Target, trafficking protein particle complex subunit: MTSYFVIVGHQDNPIFELDLSRTQDSGGANESRRHLNQFVAHASLDLVDEAKWQSGALYLKTVDRFNELIVTAFVTASQMRFLLVHDSSVRGQESIRAFFNDVYELFIKAILNPFYVPNTYIVSNNFKKKVQIVAKKHGVAL

Starting antibody Fv, with heavy (HC) and light (LC) chains each numbered sequentially: VH: QVQLVQSGAEVKKPGASVKVSCKAFGYNFTDALIHWVRQAPGQGLEWVGWILPKYGLTRYAQKFQGRVTMTRDTSISTAYMELSRLRSDDTAVYYCARQRRRRRSGLESWGQGTMVTVSS VL: DIQMTQSPSSVSASVGDRVTIACQASQYYIYHYNWYQQRPGKAPQLLIYAASNLASGVPSRFSGSGSGTDFTLTINSLQPEDFATYYCQQFSIEGSTFGGGTKLEIK

Predicted complex (target, then binder):
Amino acid sequence: MTSYFVIVGHQDNPIFELDLSRTQDSGGANESRRHLNQFVAHASLDLVDEAKWQSGALYLKTVDRFNELIVTAFVTASQMRFLLVHDSSVRGQESIRAFFNDVYELFIKAILNPFYVPNTYIVSNNFKKKVQIVAKKHGVAL
Amino acid sequence: QVQLVQSGAEVKKPGASVKVSCKAFGYNFTDALIHWVRQAPGQGLEWVGWILPKYGLTRYAQKFQGRVTMTRDTSISTAYMELSRLRSDDTAVYYCARQRRRRRSGLESWGQGTMVTVSS
Amino acid sequence: DIQMTQSPSSVSASVGDRVTIACQASQYYIYHYNWYQQRPGKAPQLLIYAASNLASGVPSRFSGSGSGTDFTLTINSLQPEDFATYYCQQFSIEGSTFGGGTKLEIK
Repeated sequence: MTSYFVIVGHQDNPIFELDLSRTQDSGGANESRRHLNQFVAHASLDLVDEAKWQSGALYLKTVDRFNELIVTAFVTASQMRFLLVHDSSVRGQESIRAFFNDVYELFIKAILNPFYVPNTYIVSNNFKKKVQIVAKKHGVAL
Repeated sequence: QVQLVQSGAEVKKPGASVKVSCKAFGYNFTDALIHWVRQAPGQGLEWVGWILPKYGLTRYAQKFQGRVTMTRDTSISTAYMELSRLRSDDTAVYYCARQRRRRRSGLESWGQGTMVTVSS
Repeated sequence: DIQMTQSPSSVSASVGDRVTIACQASQYYIYHYNWYQQRPGKAPQLLIYAASNLASGVPSRFSGSGSGTDFTLTINSLQPEDFATYYCQQFSIEGSTFGGGTKLEIK
């Protein structure tokens, strides 16, 4: 199961990254797979932005494919880009939409903290744990 | 303003190795792919491989798999291509070229080329 | 690896002519096709990226089209400076491949 979640800020910078993939391998093959997922997410940003330009919806569905990897996107009203890089073993579009909507609620709460600096990385372990729980709830993680 | 500057010409014997460098200027070196493309005298362009400097992630053409190694040093914004077990048909100009890390992109900036001559 | 078949291998044409160069991939993959111009003794230069987008500074007489496995480069109203060799390129997850090239000679 490949599942990689990222929130991308206004300068194409990471706001939050989480590898939700199931793996026991700690070798170079596992590291290369993670780097490929990061490459695919970044490379798809021009298609994400194009899809947002053409749509009024927050949830953009599948915006890119890279062989077996699928990029599904959601763009907030403030233009933060939520991406999931995944294979076909992740549940369907309705589950992914629900995952994005739940994480968006968590994201809003995290950025409303008066000490949070806008467009910076979210280092909160509590936020990370909540995203992991939501990911399992919706079948985006095992 | 993007510029790629390659190391100088090399003359090698069959069986040796060569390592060509490509120093990048005018952009964030870790944010783009570096491709290596060669051209034998009077021949067309042949893709050798690419490296993503941020992670050291590589892809090589099947023809060069096992003989080519692409590396980088991000502290000096320099990419390297090493080709081993050289033969006379490896004689070519070797180019490095930059591609933006985007779905819709091409090789927008090219180095000046490095002539590698393999002869006995 | 994907094979790229480019045709013709050479063409002779007059200033003002319209020239079309074709490129065909052996397999369909999702990424895009690019076109390059190479003048004698110089490094190649990007003309067209992602099948149909003009690179910065490229005259509008150049255009690209096609999809799937079949792609074309068209030069409208050929100019003397267009004497060069032209290459197509595919880019995919497996890497990249160039076509064999087309040498354009001006009569």

None of these binders has been made or tested, and all structures and binding effects are computed predictions.

Problem 1. What is the verdict on HC R103Y/E108D?

Solution. Strongly detrimental to predicted binding, so the starting design remains the parent sequence. HC R103, in CDR-H3, forms a salt bridge with target D64, rests against L47 and makes a backbone hydrogen bond with A43, while HC E108 has no stable contact. The variant cannot be placed reliably on the target. Losing the charge pair may contribute, but the two mutations are not separated.

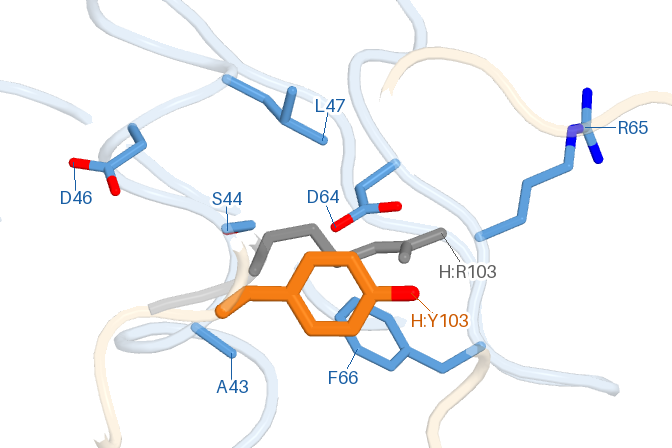
HC R103Y near target A43, L47 and D64, with the old side chain gray, the new one orange and target residues blue. Dashes in these pictures mark polar contacts in a single prediction; the text counts only contacts that most of the models share.

Problem 2. Does the variant with HC L33I/Y55N/R103H and LC Y29T retain less affinity than the parent sequence?

Solution. Yes, it is predicted to retain far less. In the parent sequence, HC L33 touches target F39, HC Y55 lies against H35 and hydrogen-bonds to Q38, and LC Y29 only grazes N67. The mutations remove the aromatic ring at HC 55 and replace the arginine facing target D64 with a mostly neutral histidine. Either could hurt, but no dependable binding mode emerges to explain the loss.

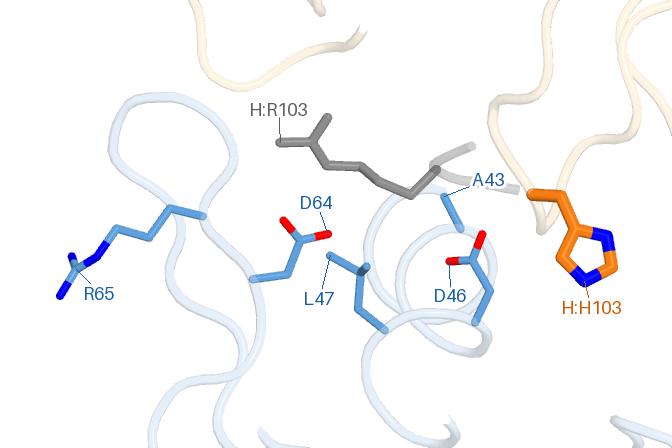
HC R103H, overlaid on the parent's pose, near target A43, L47 and D64.

Problem 3. Do HC L52Y/Q99L and LC Y33L leave affinity intact?

Solution. No, predicted affinity drops sharply. Of the original residues, only HC L52 in CDR-H2 has a steady partner, target F39. HC Q99 and LC Y33 might support the binding loops from within, but the variant's placement is uncertain and the contacts do not explain the result.

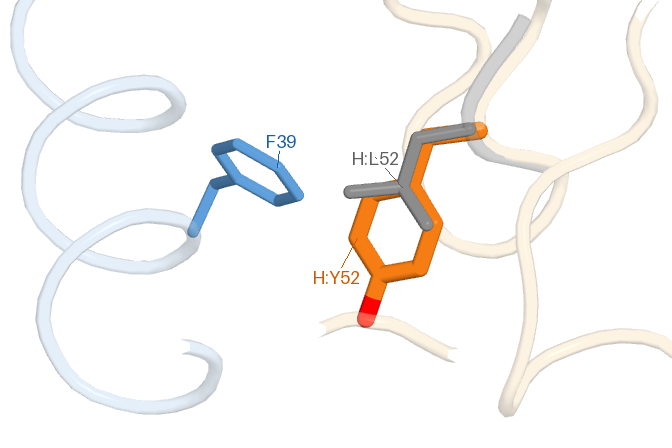
HC L52Y, overlaid on the parent's pose, beside target F39.

Problem 4. What is the verdict on HC Y55S/L57I/R102K with LC Y31V?

Solution. Highly detrimental, by prediction. All the original residues meet the target: HC Y55 at H35 and Q38, HC L57 at L36, HC R102 at D12, H42 and D46, and LC Y31 at F66. Serine and valine offer less surface than tyrosine, and lysine keeps arginine's charge without its flat, hydrogen-bonding guanidinium group. With no reliable model of this complex, the blame cannot be divided.

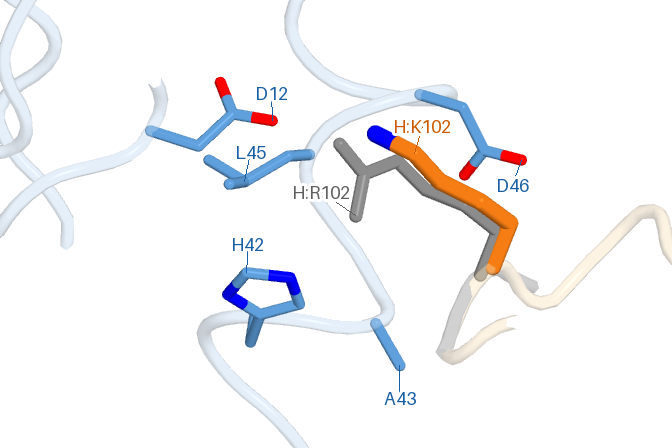
HC R102K, overlaid on the parent's pose, near target D12, H42 and D46.

Problem 5. Does the HC Y55K/R101A variant retain less affinity than the parent sequence?

Solution. Yes, its computed affinity is much lower, and it finds no convincing position on the target. HC R101 lies across target F39 and H42, rings that alanine can hardly cover, and lysine removes the aromatic face that HC Y55 offers to target H35. Lost packing is a plausible cause.

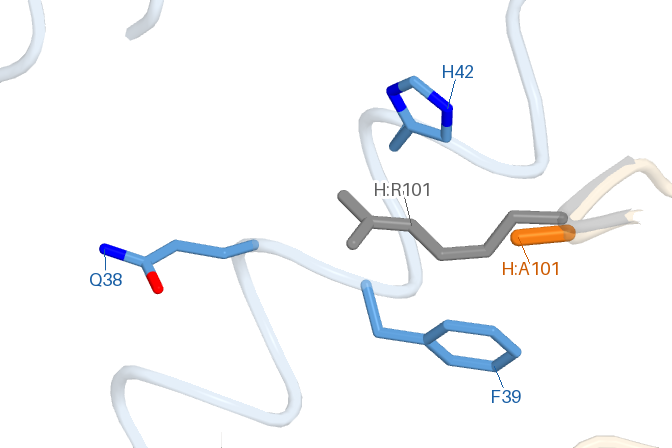
HC R101A beside target Q38, F39 and H42.

Problem 6. Do HC L52Y/R101V and LC H32R leave affinity intact?

Solution. Predicted affinity actually increases, and this variant becomes the parent sequence. HC Y52 keeps the contact with target F39, while HC V101 covers F39 and H42 and adds A43, suggesting that a compact hydrophobic group suits this helical face. LC R32, in CDR-L1, forms a salt bridge with target E50 where histidine has no steady partner. Nearby, HC L57 reaches target F39 and LC E94 reaches F66. The gain belongs to the mutations jointly, though it shows that HC L52Y, also in trial 3, can be accommodated.

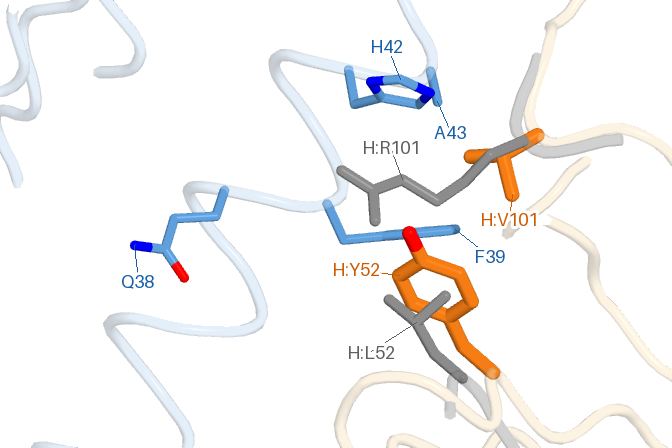
HC L52Y/R101V around target F39, H42 and A43.

Problem 7. What is the verdict on HC L33F with LC R32P?

Solution. Very detrimental to modelled binding. Proline cannot keep the salt bridge from LC R32 to target E50 and may distort the loop, while phenylalanine at HC 33, in CDR-H1, may crowd target F39. Both ideas are tentative because the variant has no trustworthy bound structure.

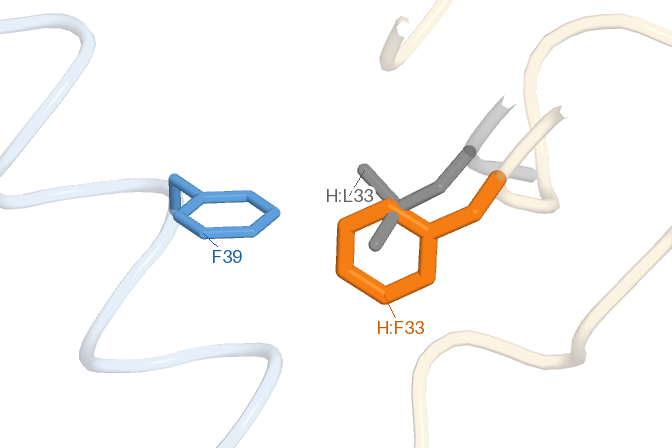
HC L33F beside target F39.

Problem 8. Does the variant with HC R103Y and LC I93L retain less affinity than the parent sequence?

Solution. Yes, it is expected to retain far less. HC Y103 still touches target L47 but trades the salt bridge to D64 for a hydrogen bond. LC L93, in CDR-L3, keeps target F39 and F66 and adds A43. Elsewhere, HC R104 loses its salt bridge to target E50, and HC R102 gains one to D46 but loses its hydrogen bond to H42. Disturbed pairing between CDR-H3 and this acidic surface may outweigh the added packing.

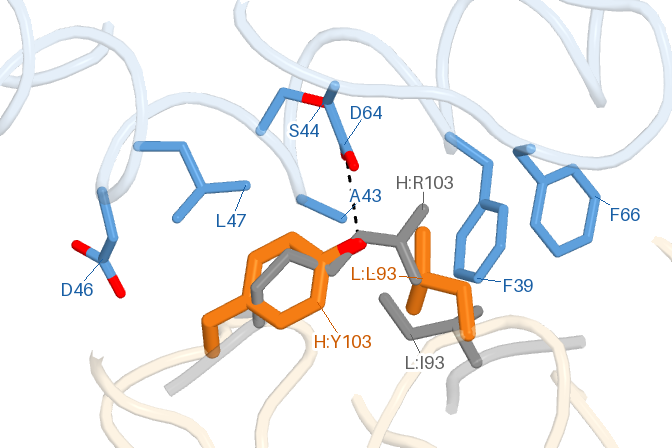
HC R103Y and LC I93L among target A43, L47, D64 and F66.

Problem 9. Does HC Y52F/R103L/R104H leave affinity intact?

Solution. No, computed affinity falls steeply, and the binding mode is unresolved. HC R103 and R104 pair with target D64 and E50, and neither replacement supplies a dependable positive charge. That seems a likelier cause than removing the HC Y52 hydroxyl near target F39, although the trial isolates neither.

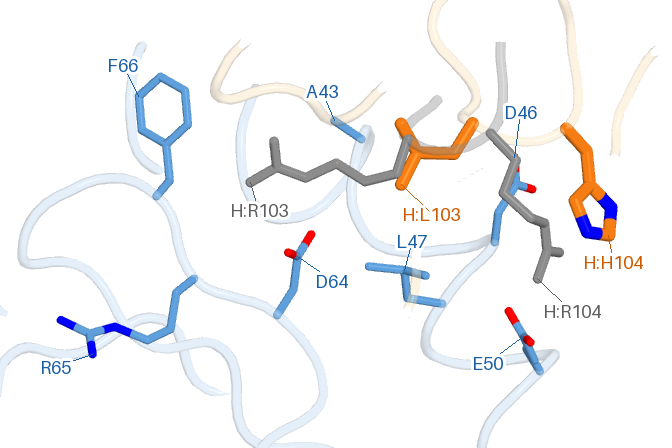
HC R103L/R104H near target D46, E50 and D64.

Problem 10. What is the verdict on HC R59I/V101W with LC I93V?

Solution. Severely detrimental to predicted affinity. HC I59 loses the arginine's contact with target F66, while the smaller LC V93 still meets F39 and F66. HC W101 keeps the valine's partners and adds a hydrogen bond to the target F39 backbone. Thinner coverage of F66 or strain from the bulky indole could be responsible, but the contacts hardly account for so large a loss.

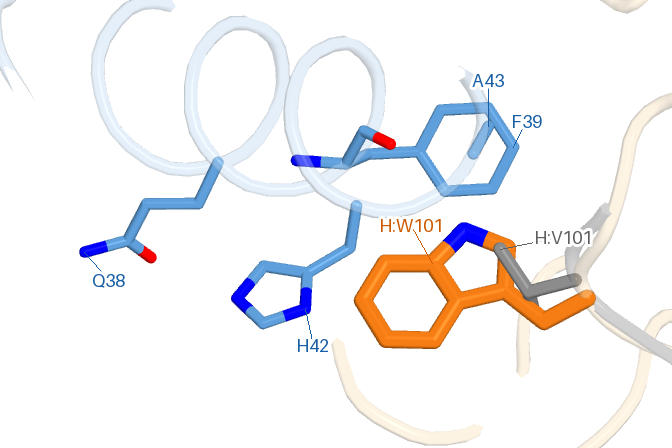
HC V101W against target F39, H42 and A43.

Problem 11. Does the HC L33V/Y55T variant retain less affinity than the parent sequence?

Solution. Yes, much less is predicted. HC L33 reaches target F39, and HC Y55 reaches H35 and Q38. The shorter, beta-branched replacements may fall short of that helix, though the variant's position is too uncertain to tell.

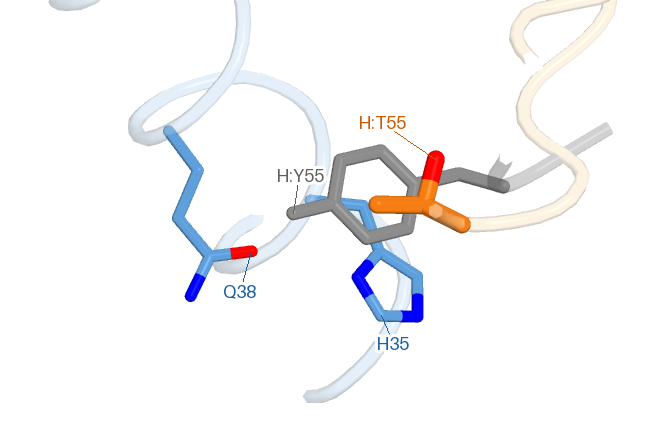
HC Y55T beside target H35 and Q38.

Problem 12. Do HC Y52N/R103Y and LC I93L/E94Q leave affinity intact?

Solution. No, modelled affinity drops greatly. HC N52 still touches target F39, LC Q94 stays on F66, and LC L93 adds V40 and A43. As in trial 8, however, HC 103 and 104 lose their salt bridges to target D64 and E50, and a new one from HC R102 to D46 apparently fails to compensate.

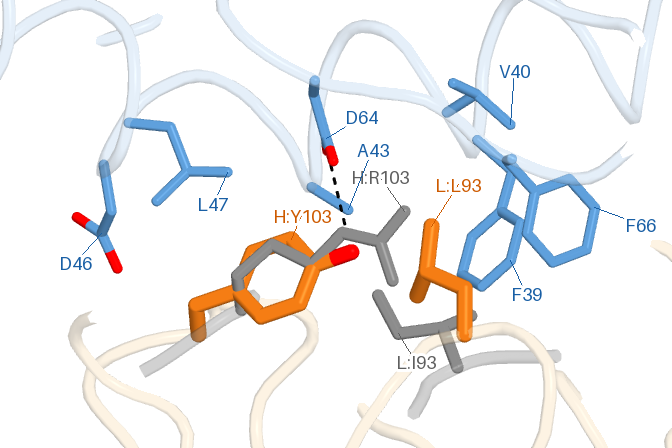
HC R103Y and LC I93L near target V40, A43, D64 and F66.

Problem 13. What is the verdict on HC R104K with LC E94I?

Solution. Detrimental to predicted binding, though less so than the earlier losses. HC K104 preserves the salt bridge to target E50 and the backbone hydrogen bond to D46, but its packing shifts to L47. LC I94 leaves target F66 and only brushes N67. Either change in packing might explain the decline.

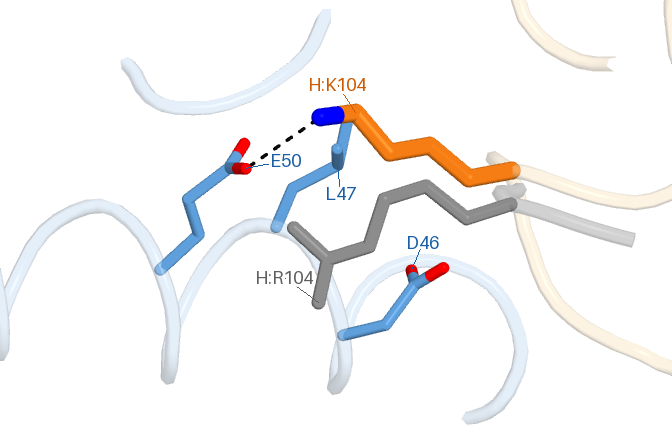
HC R104K beside target D46, L47 and E50.

Problem 14. Does the variant with HC L57F/R103Y/S105H and LC Y29D retain less affinity than the parent sequence?

Solution. No, it is predicted to hold far more, and it becomes the parent sequence. HC F57 spans target H35, L36 and F39, where leucine meets only F39. LC D29 turns an idle position into a salt bridge with target R65. HC W50 gains contact with target F66 and HC R59 hydrogen-bonds to N67, although HC Y55 releases Q38 and HC R102 loses its hydrogen bond to H42.

HC Y103 and H105 merely skim target D46. Since HC R103Y also appears in three losing trials, the broader aromatic packing and the new charge pair are likelier sources of the gain, but no mutation is tested alone.

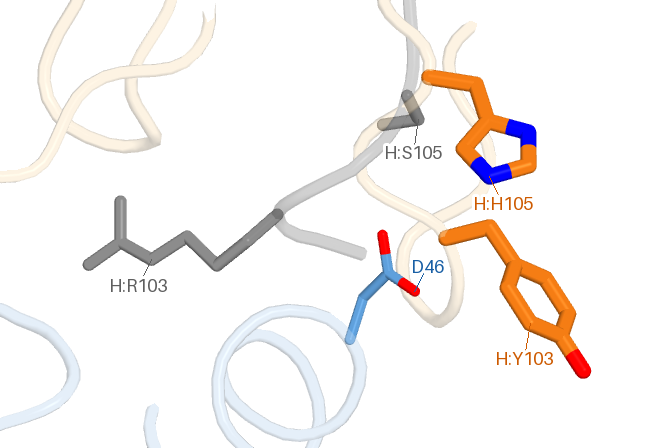
HC R103Y/S105H near target D46, with the previous binder overlaid on the new pose.

Problem 15. Do HC W50V/R102K and LC R32F leave affinity intact?

Solution. No, expected affinity plunges, and no credible complex is found. In the parent sequence, HC W50 touches both target F39 and F66, HC R102 pairs with D12 and D49, and LC R32 pairs with D46 and E50. Valine probably cannot span both rings, lysine may bridge the acids less well, and phenylalanine has no charge to offer.

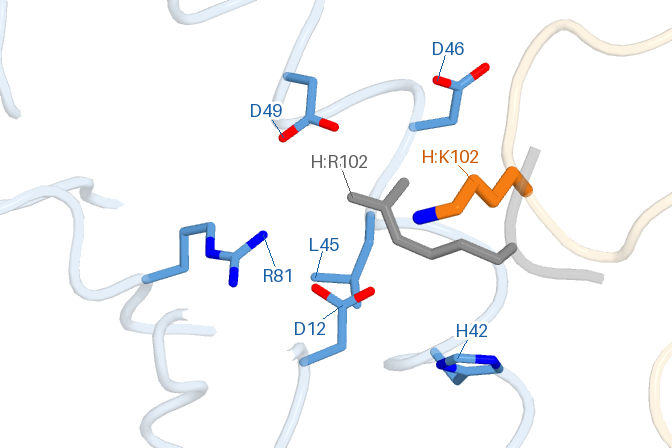
HC R102K, overlaid on the parent's pose, among target D12, H42, D49 and R81.

Problem 16. What is the verdict on LC I93L/E94D?

Solution. Beneficial to predicted affinity, and both mutations are kept. LC L93 stays on target A43 and F66 but leaves F39. LC D94 preserves the contact with target F66 and the hydrogen bond to the N67 backbone, while LC I30 newly reaches T62. A subtly better seating of the light chain is possible, but the contacts give no clear explanation.

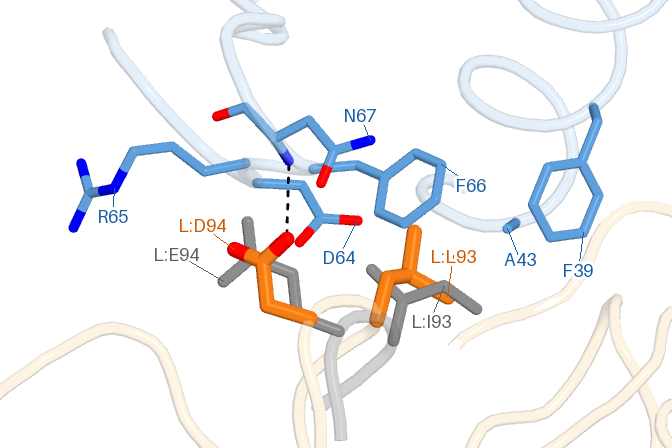
LC I93L/E94D near target A43, F66 and N67.

The best design overall comes from trial 16, carries HC L52Y/L57F/R101V/R103Y/S105H and LC Y29D/H32R/I93L/E94D, and is predicted to bind far better than the start.

Final sequence: VH: QVQLVQSGAEVKKPGASVKVSCKAFGYNFTDALIHWVRQAPGQGLEWVGWIYPKYGFTRYAQKFQGRVTMTRDTSISTAYMELSRLRSDDTAVYYCARQRVRYRHGLESWGQGTMVTVSS VL: DIQMTQSPSSVSASVGDRVTIACQASQYDIYRYNWYQQRPGKAPQLLIYAASNLASGVPSRFSGSGSGTDFTLTINSLQPEDFATYYCQQFSLDGSTFGGGTKLEIK

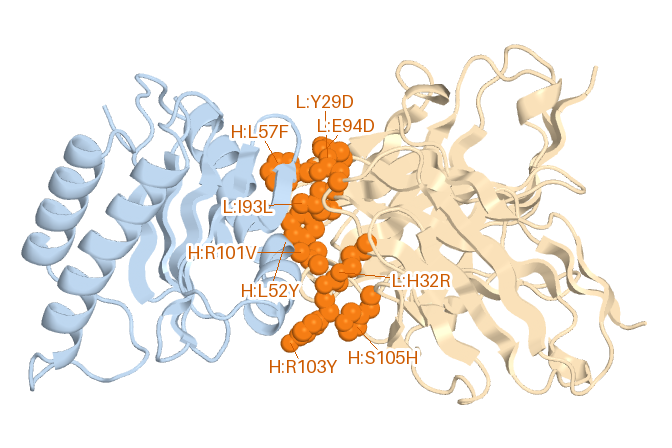
The whole final complex, with the target pale blue, the binder pale orange and side chains that differ from the start as orange spheres.

The predictions favor a binder that covers target F39, F66 and their neighbors with hydrophobic side chains. Aromatics at HC 50, 52 and 57, leucine at HC 33 and a compact valine at HC 101 surround target F39, while HC Y55 rests on H35. HC W50, LC L93 and LC D94 meet target F66, and HC R59 and LC D94 hydrogen-bond to the adjacent N67.

Around that core, they favor complementary charges: arginine at HC 102 for target D12 and D49, at LC 32 for D46 and E50, and at HC 104 for D64, its partner in the final design, together with aspartate at LC 29 for target R65. HC 103 depends on context, accepting tyrosine in a design where another arginine pairs with target D64. Because every trial combines mutations, the cautions are inferences, but the predictions argue against shrinking HC 50 or 55, reshaping HC 33, placing a tiny or very bulky residue at HC 101, exchanging the interface arginines for lysine, or leaving the target's acidic patch without positive partners.